Side-chain changes in an antibody Fv modelled against an Ada metal-binding domain protein

A lysine in a cysteine-rich loop sits at the centre of the site on the target, an Ada DNA repair metal-binding domain-containing protein from Bacteroidota. The binder is an antibody Fv. All structures and outcomes here come from computation, and no affinity has been measured.

Target sequence: MIYHAALGKGFAASRRLKQLIDQDKIQLAGNRKLRIYGTFDCFSGKRMKKENRVFFVSEKEAIESGYRCCKHCWCKTQRAR

Starting Fv: VH: QVQLVQSGGGLVQPGGSLRVSCAASGFTLSDYFMDWVRQAPGKGFEWVGRSGNKAKNYTTEYAASVRGRFTISRHTSEDLLYLELNTVKTEDTAVYFCAREIDDNYEGFKRYWFFAIWGQGTMVTVSS VL: DIQMTQSPSSVSASVGDRVIITCRASQGIYTDLAWYQQKPGRAPRLLIYDASKLQSGVPSRFSGRGSGTEFTLTINSLQPEDFATYYCQQDEYTPLTFGGGTKVEIK

Predicted complex (target, then binder):
Amino acid sequence: MIYHAALGKGFAASRRLKQLIDQDKIQLAGNRKLRIYGTFDCFSGKRMKKENRVFFVSEKEAIESGYRCCKHCWCKTQRAR
Amino acid sequence: QVQLVQSGGGLVQPGGSLRVSCAASGFTLSDYFMDWVRQAPGKGFEWVGRSGNKAKNYTTEYAASVRGRFTISRHTSEDLLYLELNTVKTEDTAVYFCAREIDDNYEGFKRYWFFAIWGQGTMVTVSS
Amino acid sequence: DIQMTQSPSSVSASVGDRVIITCRASQGIYTDLAWYQQKPGRAPRLLIYDASKLQSGVPSRFSGRGSGTEFTLTINSLQPEDFATYYCQQDEYTPLTFGGGTKVEIK
């Protein structure tokens, strides 16, 4: 789990975040206040405070960290067998 | 005033087809995920399926009992939601409800999959 | 699929009574549970969501509690308009599943 605030400030932080996404080193975002995670296409970065924003490498990591999926994101773990 | 008004339904023979319609007023249908939920006479509820909103390209998901036989679609310029029932069986006999998700705004995430707005229900009877 | 088991299936009560309805999930669903009220021939009405949050316009005599697998709906002072069937619904897993219902009847 990577805290957005741990990436630094300004354009350098934004560039580092983009590189992590492009390299598939993070695949999901989360809100640590709400304990909800989702895909990058399901949320607006501007609506979530940077101090609450975290990133996960996988859905397994998010679930093991005690996060639940956003109800618009069609997460694999929402499918019961 | 936000509401869902349903139409269609009626009697259909096994193996037949039927369309149920759901008209939205007081809100923009394309902004919302929409669900179909059915209730067999004297029974509880069964979730039928879900259509994503415009942002999710109206992708759909279905319960196993209806997958491949039922289709959820929209007429976005007229704020209409449809459920097409094909190859129907007697066990499809139920009142069919369209339902809209509750409004929540948790910092860009949707936290809930519960229904605050319901249509009045449409009876579908599958009988020989 | 997550099975939702309600109890009792029916209850006879008088106006003013305290009524408690339970819902049990076949596996943990955190607080991802809603309660609905349904009268004959009508659509359901959302009462409680997220286990304990009261929907706008619902009287405060309704309350919800629970987490994990066990949940309750309480009607603290039953009113004539509360005679109905009550259903729980989980939203943690697809398919969404509902309890079998609890009918609250006049004694």

Numbering runs sequentially along each chain. Binder residues are marked VH or VL, and unmarked residues belong to the target. The central lysine, Lys71, initially forms salt bridges with VL Asp32 and VL Glu92 and hydrogen bonds with VH Arg50, VH Lys110 and VL Asp91. Nearby, VH Phe33 rests against His72 and Trp74, while VH Phe109 lies among Ala29, Gly30, Ile36, Tyr37, Gly38, Phe43, Met48 and Cys70. Each design is compared with the parent sequence, the best obtained up to that point.

With VH Arg50Phe, in CDR-H2, predicted affinity falls sharply. The arginine donates a hydrogen bond to the Lys71 backbone and lies against Trp74. A phenyl ring cannot make that bond, which may explain the loss, although the mutant yields no reliable pose to inspect.

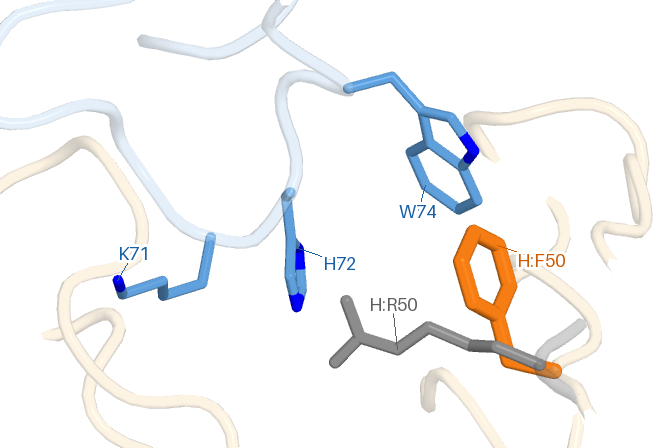
VH Arg50Phe overlaid on the parent's pose near Lys71, His72 and Trp74, with the old side chain gray, the new one orange and target residues blue. Throughout, dashed lines are the polar contacts of just the one model drawn; the description keeps to bonds found in a majority of the models.

VL Asp32Ser, in CDR-L1, outperforms the parent sequence in silico. The aspartate pairs with Arg68 and Lys71, whereas the serine makes no persistent contact, and VH Arg111 gains a contact with Leu34. Losing salt bridges does not readily explain an improvement, but VL Glu92 now pairs with both basic residues, so the aspartate may be redundant. The mutation is carried forward.

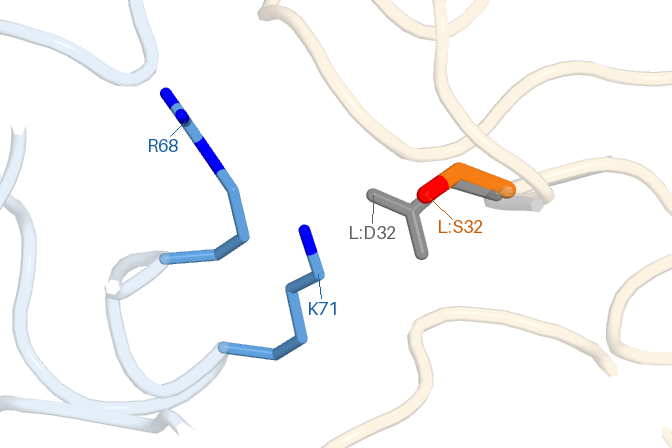
VL Asp32Ser with target Arg68 and Lys71.

For VH Trp113Phe, in CDR-H3, predicted binding is greatly reduced. The tryptophan lies against Lys71, and the mutant cannot be placed with confidence. An aromatic ring alone appears insufficient here, perhaps because the larger indole covers the lysine better or supports the shape of its own loop.

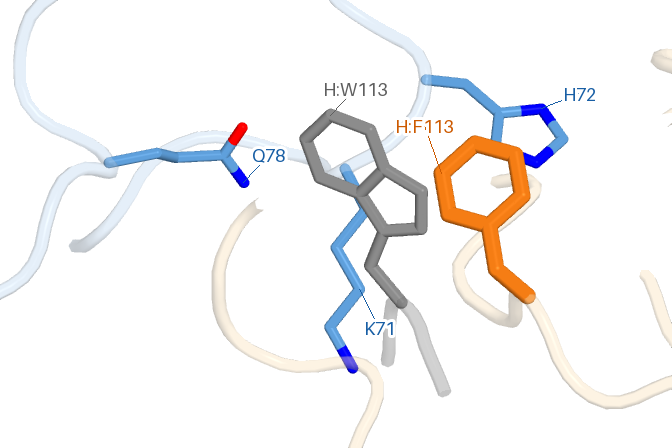
VH Trp113Phe with target Lys71, His72 and Gln78.

VH Phe33Ser, in CDR-H1, gives a much lower predicted affinity. Serine keeps no stable hold on the target, whereas the phenyl ring meets His72 and Trp74. VH Lys56 gains contact with His72, but the hydrogen bond from VH Glu101 to His72 disappears, as do the contacts of VH Trp113 with Lys71 and VH Arg111 with Leu34. The ring therefore seems to organise its neighbours as well.

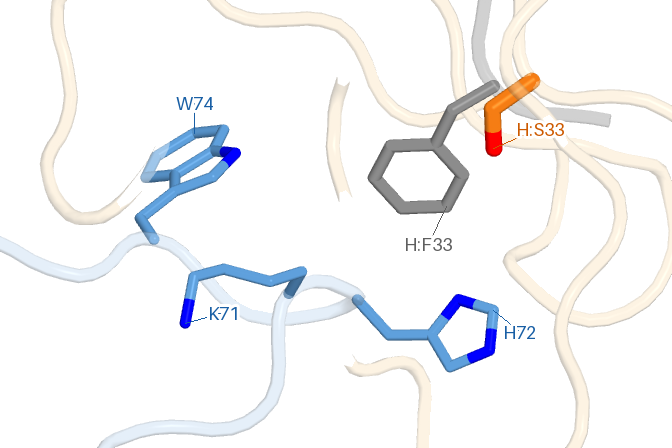
VH Phe33Ser with target Lys71, His72 and Trp74.

Predicted affinity drops steeply with VH Glu101His, in CDR-H3. The glutamate hydrogen-bonds to His72, and no dependable pose emerges after the swap. Histidine is shorter and lacks the negative charge, so it is probably a poor partner for the target's imidazole.

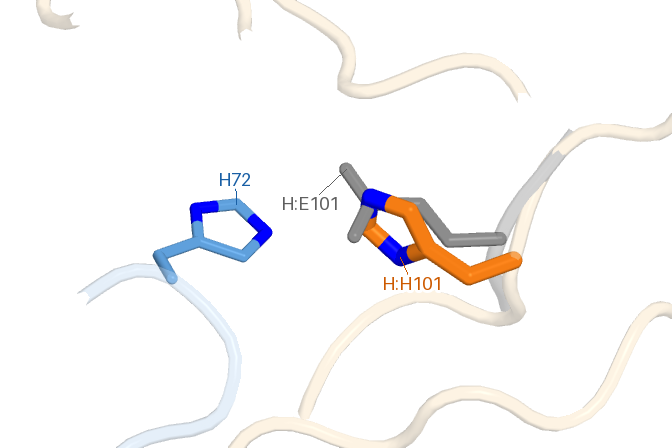
VH Glu101His overlaid on the parent's pose near target His72.

VL Glu92Asp, in CDR-L3, underperforms by a wide margin in silico. In the parent sequence, the glutamate forms salt bridges with Arg68 and Lys71, while the mutant's placement is uncertain. Since the charge is preserved and only a methylene is removed, reach is the likely requirement.

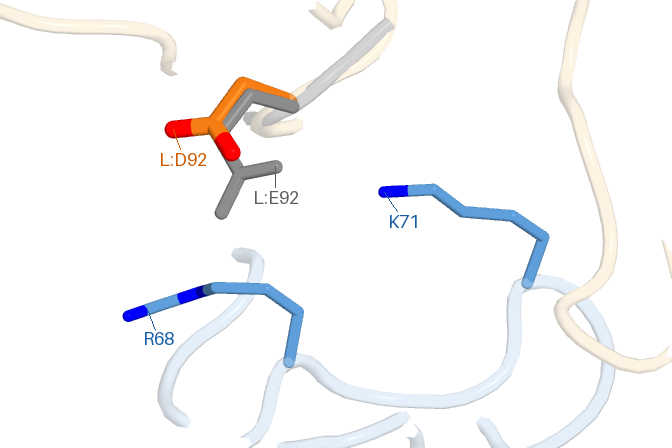
VL Glu92Asp overlaid on the parent's pose near target Arg68 and Lys71.

With VH Lys110Pro, in CDR-H3, predicted binding is reduced. Like the lysine, the proline touches His72 and keeps a main-chain hydrogen bond with Lys71. It also meets Cys70, and VH Lys56 gains contacts with Asp41 and the His72 backbone. These contacts do not account for the decline, though proline may constrain the loop unfavorably.

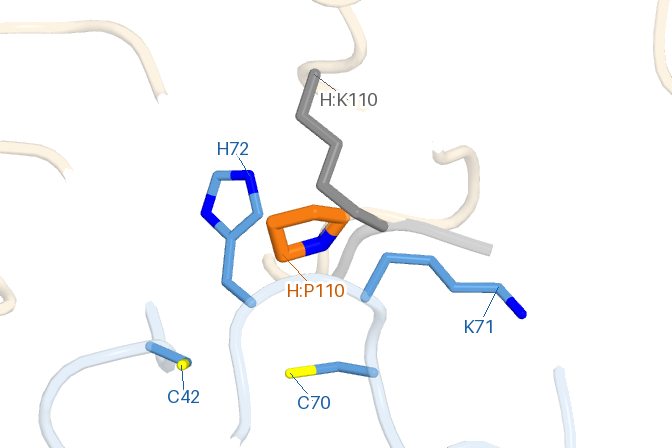
VH Lys110Pro with target Cys42, Cys70, Lys71 and His72.

VH Arg50Lys lowers predicted affinity greatly. The mutant has no trustworthy pose, even though the positive charge is retained. Taken with the phenylalanine result, this suggests that the position needs the long, flat guanidinium-bearing side chain, which can bond to the Lys71 backbone while resting against Trp74.

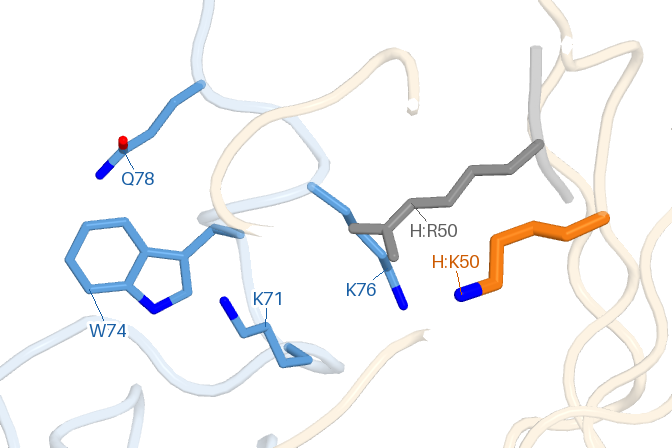
VH Arg50Lys with target Lys71, Trp74, Lys76 and Gln78.

For VH Phe33Asn, predicted affinity is lower. The asparagine hydrogen-bonds to His72 but gives up the ring's packing against His72 and Trp74. As with serine, VH Lys56 meets His72, VH Glu101 loses its bond to that residue and VH Arg111 leaves Leu34. The new polar contact may soften the loss, but neither small side chain replaces the ring.

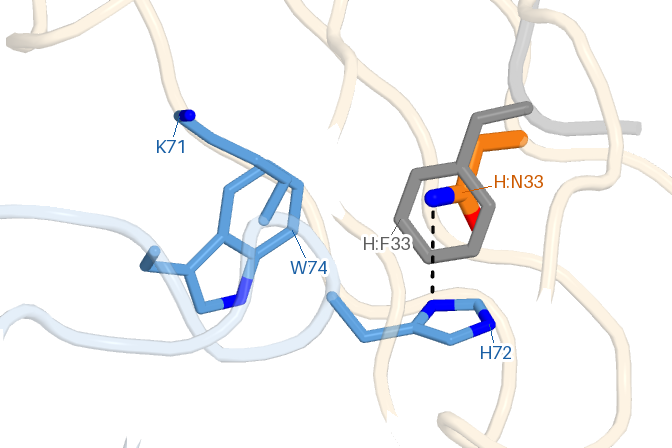
VH Phe33Asn with target Lys71, His72 and Trp74.

With VH Tyr112Ser, in CDR-H3, predicted affinity rises. Tyrosine and serine alike only graze Lys71, and the differences lie elsewhere. Phe43 exchanges its contact with VH Phe109 for contacts with VH Phe33, VH Asn53 and VH Ala55. VH Arg111 no longer packs against Leu34, and VL Thr94 loses its main-chain bond to Ala80. Removing the bulky ring may let the Fv settle differently, bringing CDR-H1 and CDR-H2 against Phe43. This mutation joins VL Asp32Ser in the parent sequence.

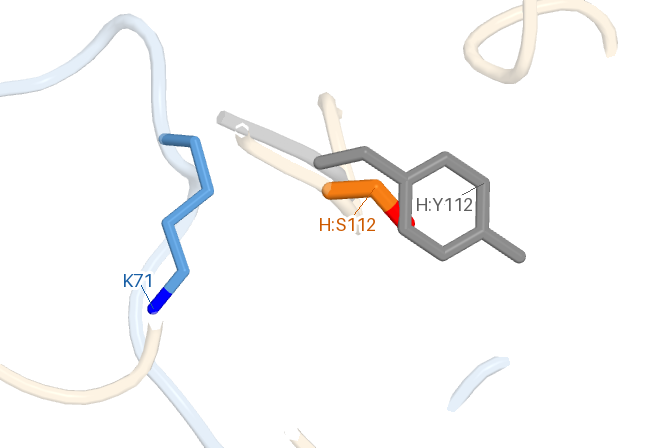
VH Tyr112Ser with target Lys71.

VH Ser112Gly underperforms the parent sequence in silico. The position remains at the margin of Lys71. VH Trp113 gains contact with His72 and VL Glu92 gains a backbone hydrogen bond with Lys71, but VH Arg50 loses its bond to Lys71, VL Thr94 its bond to Gln78, and VH Glu107 its contact with Leu34. A small side chain seems preferable to none, possibly because glycine loosens the loop.

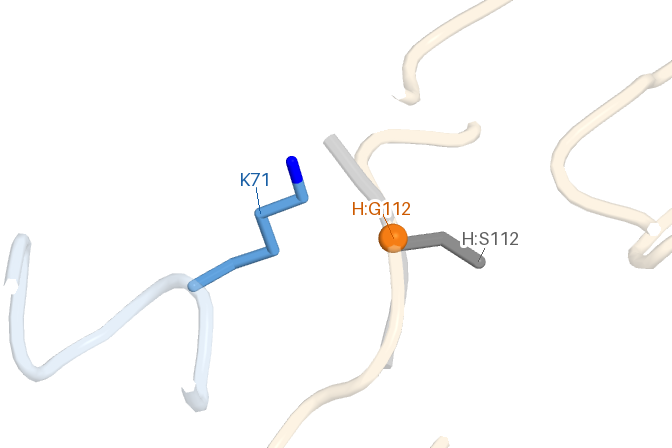
VH Ser112Gly with target Lys71.

Predicted binding is reduced by VH Lys110Ser. The main-chain bond with Lys71 survives, but serine lacks the lysine's packing against Lys71 and His72. VH Phe109 gains contact with Ser44 and VH Arg111 with Arg68 and Cys69, while VH Glu107 leaves Leu34. Both replacements at this position keep the backbone bond yet fare worse, suggesting that the long, flexible side chain also contributes.

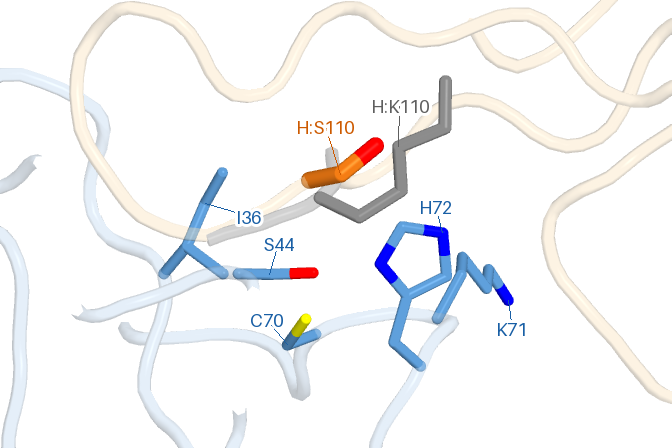
VH Lys110Ser with target Ile36, Ser44, Cys70, Lys71 and His72.

VL Asp91Arg, in CDR-L3, causes a large fall in predicted affinity. The aspartate's backbone hydrogen bond with Lys71 gives way to simple packing, placing like charges together. VH Phe33, VH Asn53 and VH Ala55 all leave Phe43. New contacts from VH Lys56 to Asp41, VH Asn105 to Arg47 and VH Tyr106 to Leu34 suggest a shifted pose and do not compensate.

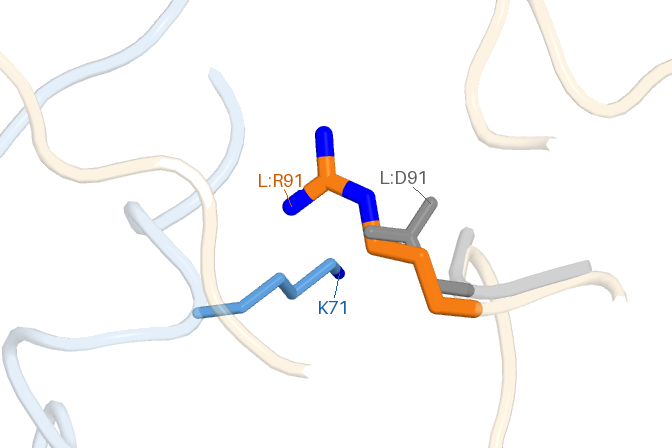
VL Asp91Arg with target Lys71, the parent Fv overlaid on the new pose.

For VH Asn53Asp, in CDR-H2, predicted affinity is far lower. The asparagine lies against Phe43, whereas the aspartate finds no lasting partner. VH Phe33 also loses Phe43, and VH Glu107 loses Leu34. The side chains are similar in shape, so the likely cost is placing a negative charge against an aromatic ring.

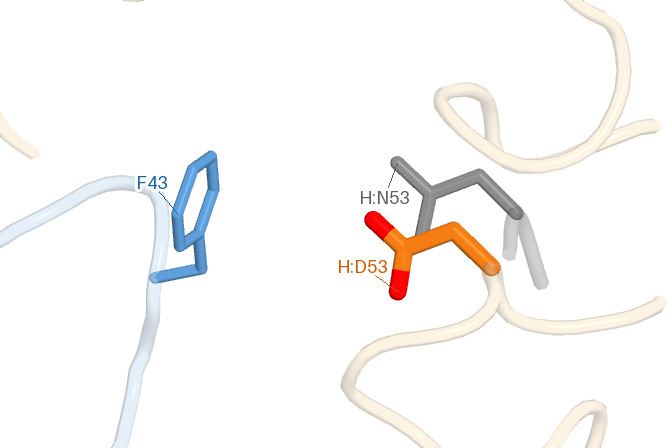
VH Asn53Asp with target Phe43.

With VL Asp91Leu, predicted binding is severely reduced. Leucine only brushes Lys71 and loses the hydrogen bond. VL Glu92 gains a backbone bond with Lys71, VH Gly108 bonds to Ser44 and VH Phe109 returns to Phe43, but VH Phe33, VH Asn53 and VH Ala55 again leave Phe43. Because leucine is uncharged, repulsion alone cannot explain both results here. The small acidic side chain probably helps seat the loop beside Lys71.

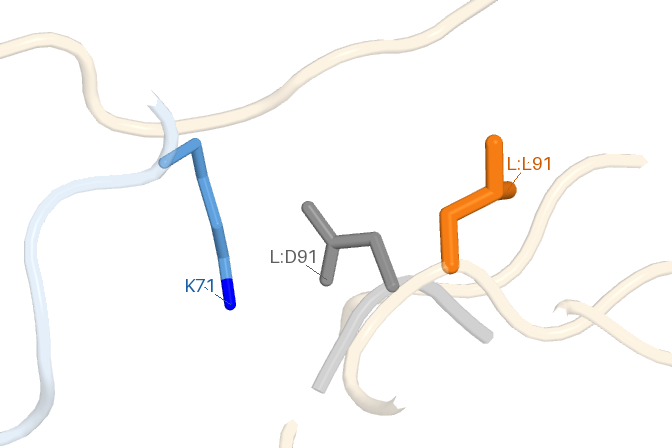
VL Asp91Leu with target Lys71.

The best design overall is VH Tyr112Ser/VL Asp32Ser. Its predicted affinity is much higher than that of the starting Fv, and its interface is modelled with moderate confidence.

Final Fv: VH: QVQLVQSGGGLVQPGGSLRVSCAASGFTLSDYFMDWVRQAPGKGFEWVGRSGNKAKNYTTEYAASVRGRFTISRHTSEDLLYLELNTVKTEDTAVYFCAREIDDNYEGFKRSWFFAIWGQGTMVTVSS VL: DIQMTQSPSSVSASVGDRVIITCRASQGIYTSLAWYQQKPGRAPRLLIYDASKLQSGVPSRFSGRGSGTEFTLTINSLQPEDFATYYCQQDEYTPLTFGGGTKVEIK

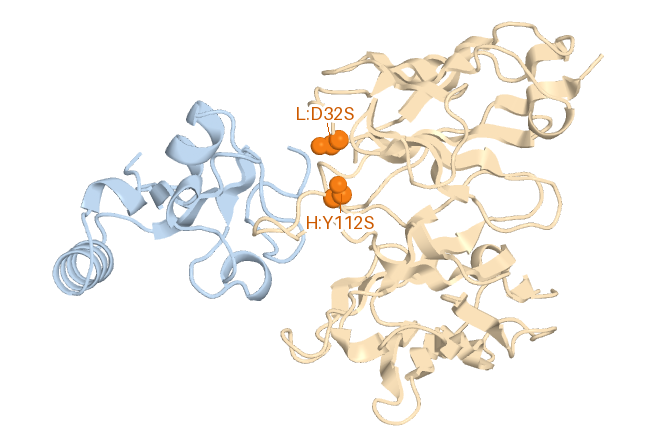
The final complex, with the target pale blue, the Fv pale orange and the side chains that differ from the start as orange spheres.

The predictions favor a binder that closely surrounds Lys71 and its neighbours. This calls for arginine at VH 50 to bond with the lysine's backbone, tryptophan at VH 113 and lysine at VH 110 to pack against it, aspartate at VL 91, and the reach of glutamate at VL 92. His72 is best served by glutamate at VH 101 and phenylalanine at VH 33, whose ring also meets Trp74 and Phe43. Beside Phe43, neutral asparagine is preferred at VH 53. VH Phe109 is extensively enclosed by the target, although no mutation tests its importance. Serine is favored at VL 32 and VH 112, where the side chain makes little direct contact.

The computed results argue against even conservative swaps at VH 50, VH 113 and VL 92. They also disfavor small polar residues at VH 33, histidine at VH 101, proline or serine at VH 110, glycine at VH 112, a negative charge at VH 53, and bulky basic or hydrophobic residues at VL 91.